The target was the endolytic peptidoglycan transglycosylase RlpA from Acetobacteraceae.

Target sequence: MHRLAAPALLLLGLGACSTPPPPAAPQPEASGPPAQRGEASYYGPGFEGKRTASGERFDPGANTAASKTLPLGSVAEVTNLETGQSQRVRITDRGPYVKGRVVDVTPKVAEKIGLKHKGTAPVEVKPVSAPTETAAR

Starting minibinder sequence: QSALDRRVDEYLDRYYPGASRRDRRRARRMARAMRRAREEGEEAIEEAATEGAEEIEDPELKHALGSSMFYRLVMEPLQ

Predicted structure:
């Protein structure tokens, strides 16, 4: 009584069903800003007091960082994937420009997240907040 | 010696006075390659910086020359 189904789709047999889009096609993502993964490093000496891209003077003890992509004044969380340690940083500068590097942090942040003695580490950079009007300057 | 080479040497003299002669030569070459790559676009700059940094033997210098501040030193207008 229910040799059903199978014949029902013969209809589609023909070129009409020339394979609809693969069901696994990725859907466009509509959620918030994506996290970035790559290498992090930290600033070298000699830049204390130099102006960063935001116009702030560089402070090697501040919780700040450089990013090519995140807005100046925004806050992001940098997590060292080797240590599991993380730190929130304000984006005050542009760079780095070495392939695979996604963020440069201050020496203080590098120490806090266990990056300093290796010089680089794999990290995840997750945007936390957009810049405020004052911070964006 | 070009103006860019002098700028790199002055930075190294001040902050990395122990840098080897070989690493100083590599740093100057890296800076020149990055400046030339400016005319070809960001991807070329990244390649030049990446290749240059990999050749540096001193680990602290390698990280410093790959940083955003060294890029600024290289790309700022020369006299």
């Amino acid at each position: 009584m229910h040799r059903l189904a199978a014949p029902a789709l013969l209809l589609l047999g023909l070129g009409a069903c020339s394979t609809p889009p693969p069901p696994a096609a990725p859907q466009p993502e509509a959620s918030g800003p994506p996290a970035q993964r790559g290498e992090a490093s930290y600033y070298g000496p000699g830049f204390e007091g130099k102006r960063t891209a935001s116009g702030e003077r560089f402070d090697p003890g501040a919780n700040t960082a450089a990013s090519k992509t995140l807005p100046l004044g925004s806050v992001a969380e940098v997590t060292n994937l080797e240590t599991g340690q993380s730190q929130r940083v304000r984006i005050t500068d542009r760079g780095p420009y070495v392939k695979g590097r996604v963020v440069d942090v201050t020496p203080k942040v590098a120490e806090k997240i266990g990056l300093k003695h290796k010089g680089t580490a794999p990290v995840e950079v997750k945007p936390v907040s957009a810049p405020t009007e004052t911070a964006a300057r | 010696q070009s103006a860019l080479d002098r700028r790199v040497d002055e930075y190294l003299d001040r902050y990395y006075p122990g840098a080897s002669r070989r690493d100083r030569r590599r740093a100057r070459r890296m800076a020149r390659a990055m400046r030339r790559a400016r005319e070809e676009g960001e991807e070329a700059i990244e390649e030049a910086a990446t290749e240059g940094a990999e050749e540096i033997e001193d680990p602290e210098l390698k990280h410093a020359l790959g940083s955003s501040m060294f890029y600024r030193l290289v790309m700022e207008p020369l006299q």

Every structure and binding effect described here was a computational prediction, not a measurement.

The first round paired Y11I with Y71M, and as a result predicted affinity toward the target was lost. In the starting binder, Tyr11 on helix 1 hydrogen-bonded to the backbone of the target's Pro45 and lay against its Phe47, while Tyr71 on helix 5 rested on target Tyr97. With both rings gone, the binder could not be placed reliably. Aromatic contact probably mattered, though I could not apportion the blame.

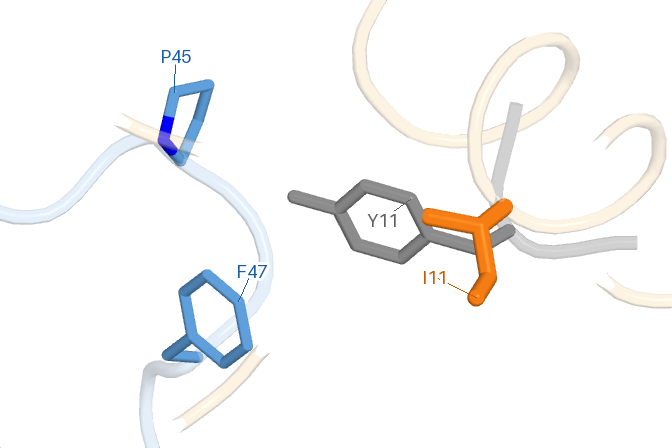
Y11I beside target Pro45 and Phe47, with the old side chain in gray, the new one in orange and target residues in blue. Only one of the repeated predictions is pictured each time, with dashes for its possible hydrogen bonds; only those that persist from model to model count as bonds in the text.

Carrying S67N and R72L, the binder was probably no different in strength from the starting design. Its Asn67, like the serine before it, only grazed the target. Its Arg72 had formed a salt bridge with target Asp93, a hydrogen bond to the Arg51 backbone and a contact with Thr52, all of which leucine gave up. A new contact between binder Glu46 and target Lys99 may have compensated. Neither edit was kept.

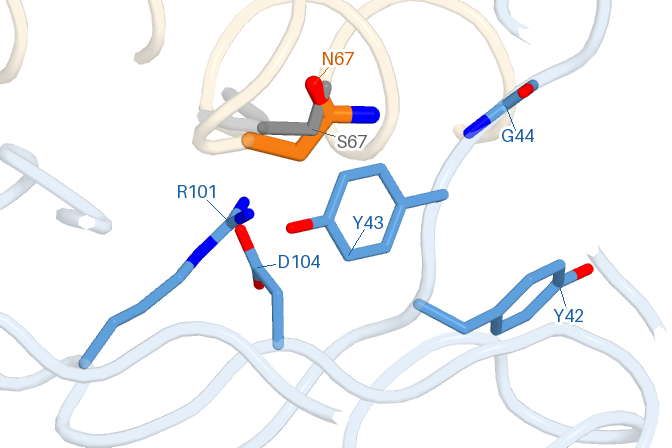
S67N near target Tyr42, Tyr43, Gly44, Arg101 and Asp104.

When E46K and M69Q were made together, predicted binding went down. Binder Glu46 had paired with target Lys68 and leaned on Tyr97, and binder Met69 had nestled among the target's Tyr43, Phe47 and Phe58. No trustworthy complex emerged afterwards. A lysine facing a lysine could have been the trouble, as could a polar amide among aromatic rings.

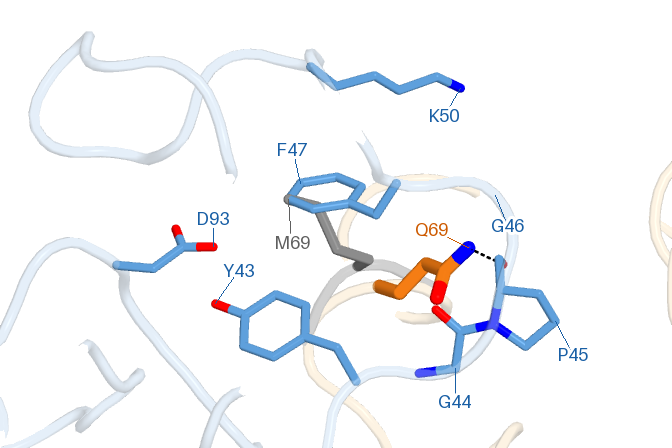
M69Q with the target's Tyr43 to Phe47 loop, Lys50 and Asp93.

With Y16W, computed affinity was neither gained nor lost. Tyr16, in a binder loop, had touched target Pro45, whereas the tryptophan found no lasting contact. That suggested the position contributed little, and the starting sequence remained the best design so far.

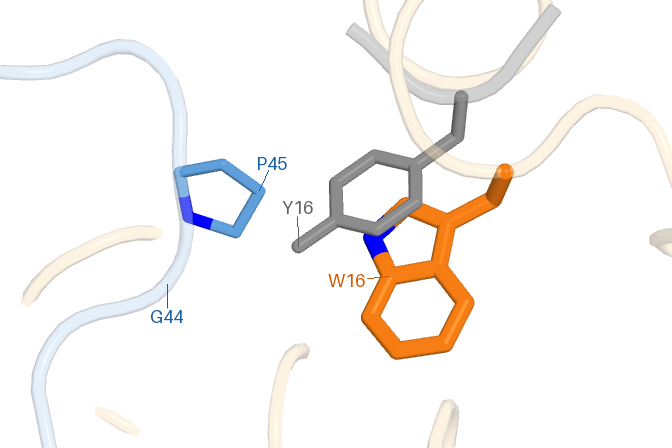
Y16W beside target Gly44 and Pro45.

Carrying Y15W and M69Y, the binder was again predicted to be about as strong as the starting design. Trp15 on helix 1 covered target Pro45 and Gly46 just as the tyrosine had. Binder Tyr69 stayed on target Phe47 but exchanged Tyr43 and Phe58 for Gly46 and Lys50, hydrogen-bonding to the glycine's backbone. Elsewhere, binder His63 and Gly66 picked up hydrogen bonds to target Tyr42 and Arg101. Large aromatics seemed tolerated here without net benefit, and the pair was not carried forward.

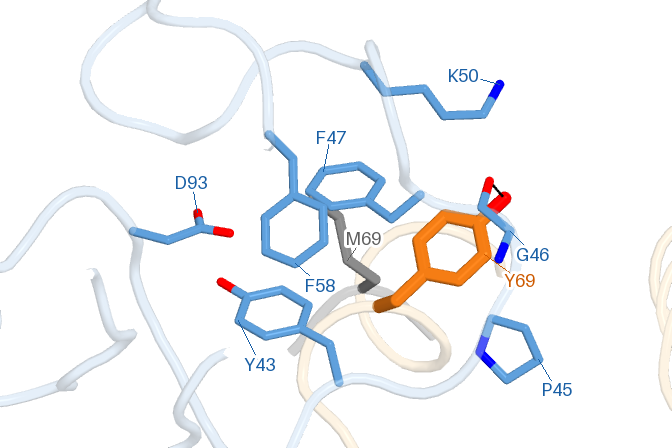
M69Y among target Tyr43, Gly46, Phe47, Lys50 and Phe58.

When T50D was made on helix 3, modelled binding fell. Binder Thr50 had sat against target Val98 and hydrogen-bonded to the backbone of Lys99, but the aspartate variant had no dependable binding mode. Threonine offers a methyl group and a hydrogen-bond donor, and a carboxylate offers neither, which plausibly explained the loss.

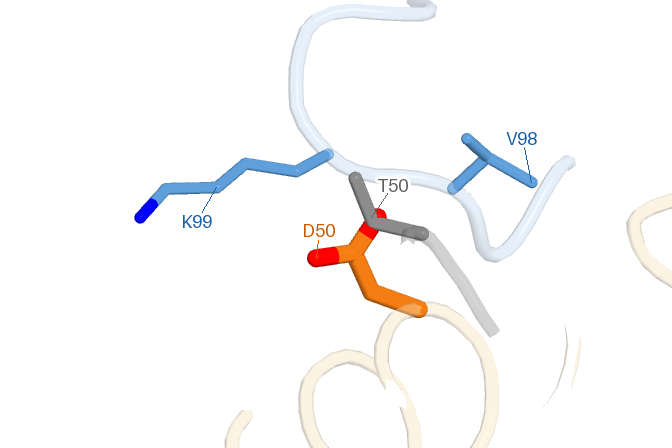
T50D next to target Val98 and Lys99.

As a result of G66W and R72P, a great deal of predicted affinity was lost. Gly66 on binder helix 4 had skimmed the target's Pro96, Tyr97, Val98, Arg101 and Asp104, probably leaving little room for an indole. Proline at binder position 72 removed the charge that paired with target Asp93 and may also have distorted helix 5. The resulting complex was too uncertain to distinguish these explanations.

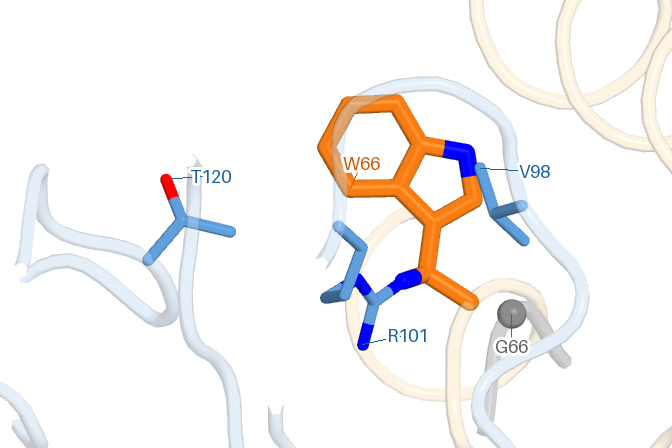
G66W near target Val98, Arg101 and Thr120.

Carrying M69K and Y71S, the binder was probably weaker than the best design so far, still the starting one. It no longer settled convincingly on the target. One edit put a charge where Met69 had met the target's aromatic cluster, and the other removed the ring that had lain on target Tyr97. Either could have cost hydrophobic contact.

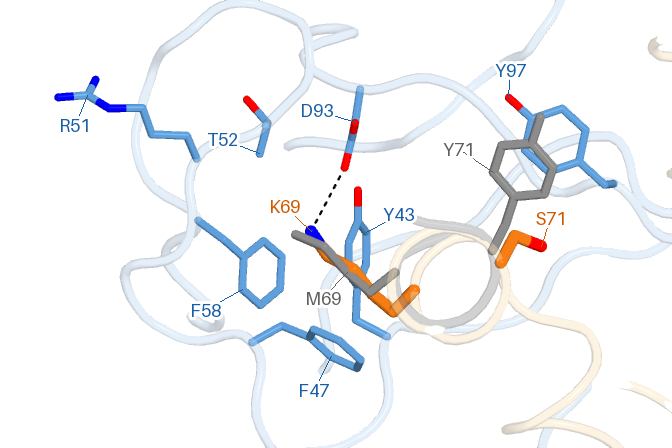
M69K and Y71S with target Tyr43, Phe47, Phe58 and Tyr97.

When A64S and R72K were made in the ninth round, predicted binding went up sharply. Ala64 on helix 4 had made no consistent contact, and the serine only brushed target Gly44 and Pro45. Binder Lys72 kept the salt bridge to target Asp93, let go of Arg51 and Thr52, and lay against Phe47 instead. Lysine's flexible carbon chain and charged tip may have suited that pairing of a ring and an acid, but neither edit was tested alone. This became the best design so far.

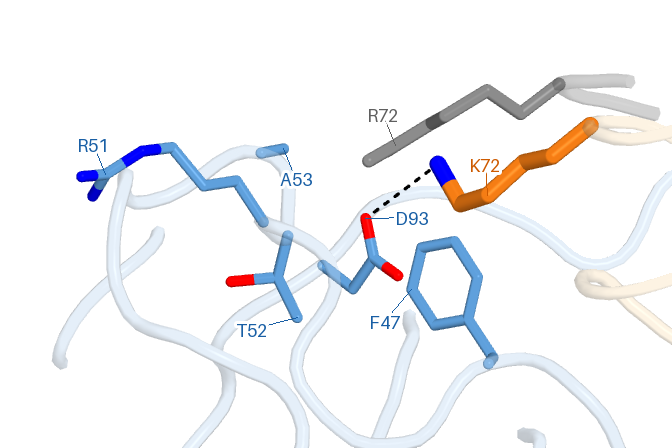
R72K among target Phe47, Arg51, Thr52 and Asp93.

With E46D and S68T added, computed affinity was gained. Binder Asp46 retained the glutamate's salt bridge to target Lys68 and its contact with Tyr97. On helix 5, Thr68 preserved the serine's contact with target Tyr43 and its backbone and side-chain hydrogen bonds to Asp104, and now also pressed against that aspartate. Its extra methyl presumably filled space without sacrificing the hydroxyl. Next door, binder Ser67 acquired a hydrogen bond to the backbone of target Gly44. Both edits were carried forward.

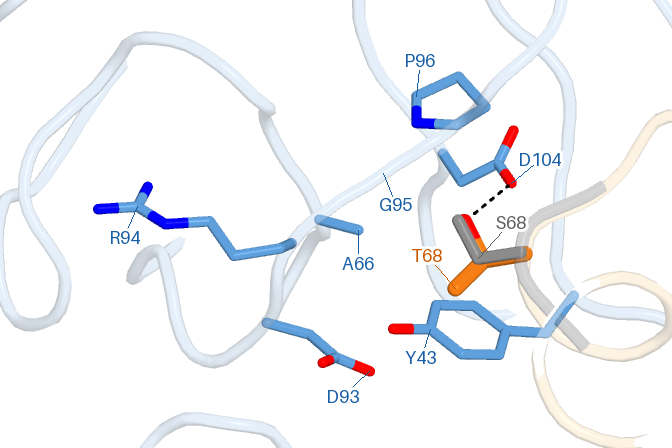
S68T near target Tyr43, Arg94, Gly95 and Asp104.

Carrying Y16V and M69S, the binder was probably far weaker than the best design so far. Its Val16 lost touch with target Pro45. Its Met69 had by now spread across target Gly44, Gly46 and Phe47, and serine reached only Gly44. Neither a new hydrogen bond there nor fresh contacts from binder Leu73 made up the difference. Since losing the position 16 contact had been harmless earlier, I suspected the missing methionine, though this round did not isolate it.

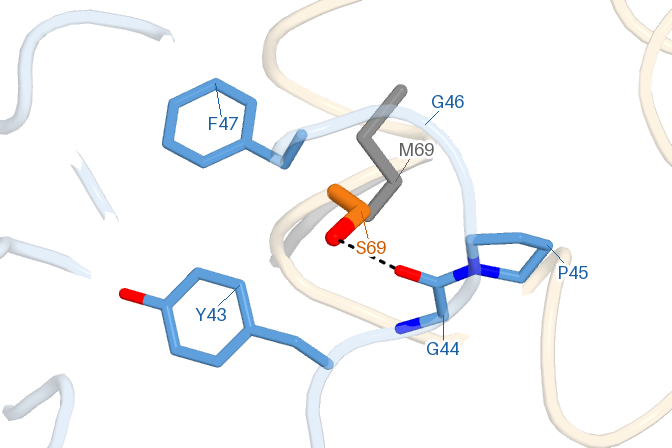
M69S against the target loop from Tyr43 to Phe47.

When T68R and Y71F were made, expected binding dropped steeply, and no reliable placement survived. Arginine might look a natural partner for target Asp104, but binder Thr68 had already fitted closely against it and Tyr43, so the long side chain probably had nowhere to go. Binder Phe71 kept the ring that had met target Tyr97 and looked the milder edit, although a role for the lost hydroxyl could not be excluded.

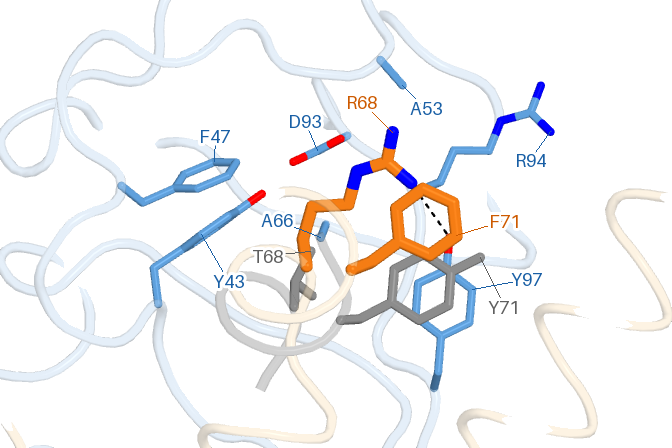
T68R and Y71F with target Tyr43, Phe47, Asp93 and Tyr97.

As a result of D46E, which restored the original glutamate, predicted affinity was gained. Binder position 46 engaged target Lys68 and Tyr97 either way, but binder Glu42 now formed a salt bridge with Lys68 as well. The longer side chain may have let helix 3 sit where both acids could reach the lysine. This became the best design so far. It differed from the ninth-round design only by S68T, so the threonine evidently accounted for the gain in the tenth.

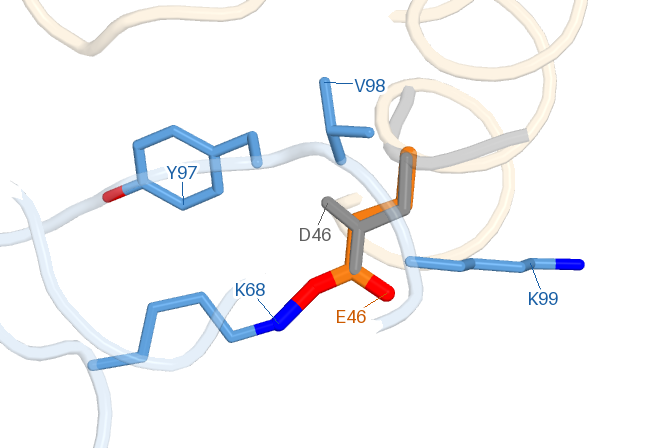
D46E beside target Lys68, Tyr97, Val98 and Lys99.

Carrying Y11M, the binder was predicted to be much weaker than the best design so far. Its Tyr11 had both rested on target Pro45 and hydrogen-bonded to that residue's backbone, while methionine held no stable contact. Binder Ser67 also lost its bond to target Gly44, and binder Met69 slipped off target Gly46. The tyrosine apparently helped seat the binder along this whole target loop.

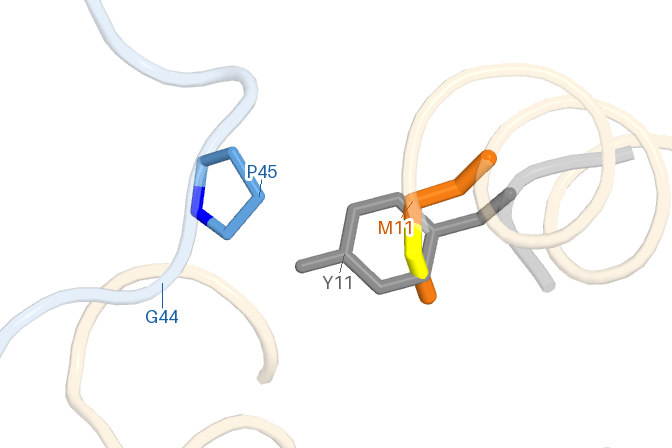
Y11M beside target Gly44 and Pro45.

When Y15R was made, one helical turn along, modelled binding went down a long way. Binder Tyr15 had covered target Pro45 and Gly46, and arginine kept only the proline. The same Ser67 and Met69 contacts disappeared as in the previous round, and binder His63 traded target Tyr42 for Thr120. Given that tryptophan had been tolerated, this stretch of the target seemed to prefer a broad aromatic face to a flexible, charged chain.

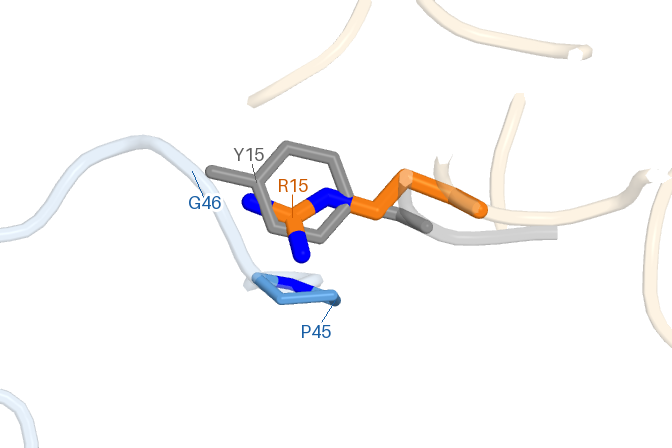
Y15R next to target Pro45 and Gly46.

With S67I, much of the predicted affinity was lost. Ser67, in the binder loop before helix 5, had hydrogen-bonded to the backbone of target Gly44, and isoleucine leaned on Tyr43 and Asp104 instead. Binder Tyr11, Thr68 and Met69 all found extra contacts, although Met69 left target Gly46. The added packing apparently could not pay for a bulky, branched residue with no hydrogen-bonding side chain, whereas polar asparagine had been tolerated in an earlier pair.

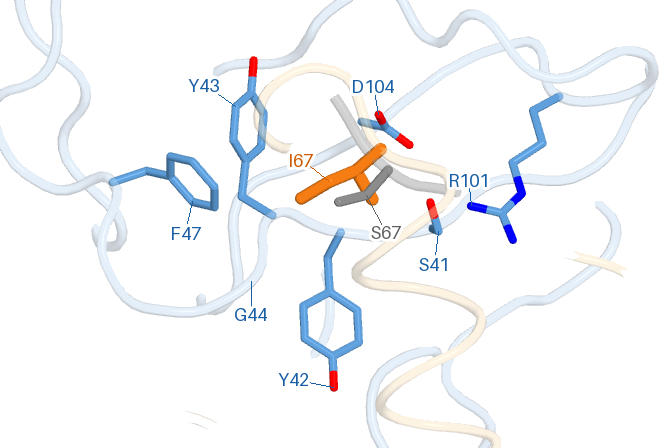
S67I among target Tyr42, Tyr43, Gly44, Arg101 and Asp104.

The best design overall came from the thirteenth round and differed from the start by A64S, S68T and R72K. It was predicted to bind far more strongly than the starting design, through a confidently modelled interface.

Final sequence: QSALDRRVDEYLDRYYPGASRRDRRRARRMARAMRRAREEGEEAIEEAATEGAEEIEDPELKHSLGSTMFYKLVMEPLQ

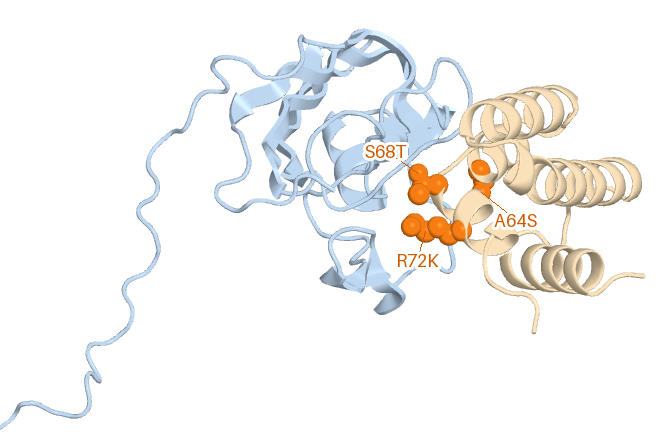
The final complex, with the target in pale blue, the binder in pale orange and the side chains changed by A64S, S68T and R72K as orange spheres.

Taken together, the predictions favored a binder that held the target's Tyr43 to Phe47 loop with aromatic and hydrophobic side chains: tyrosine at binder position 11, a broad ring at 15 and a large uncharged residue such as methionine at 69. Position 16 seemed to matter less. They favored small hydroxyl-bearing residues nearby, with binder Ser67 bonding to target Gly44 and binder Thr68 to target Asp104. Binder Lys72, introduced together with Ser64, spanned target Phe47 and Asp93. Over the rest of the site, they favored binder Glu42 and Glu46 around target Lys68, Thr50 against target Val98 and Lys99, and probably a ring at 71 on target Tyr97.

The predictions argued against methionine at binder position 11, arginine at 15, aspartate at 46 or 50 and isoleucine at 67. On the less certain evidence of paired edits, they also disfavored bulk at 66 or 68, a small or strongly polar residue at 69, a positive charge at 46 and proline at 72.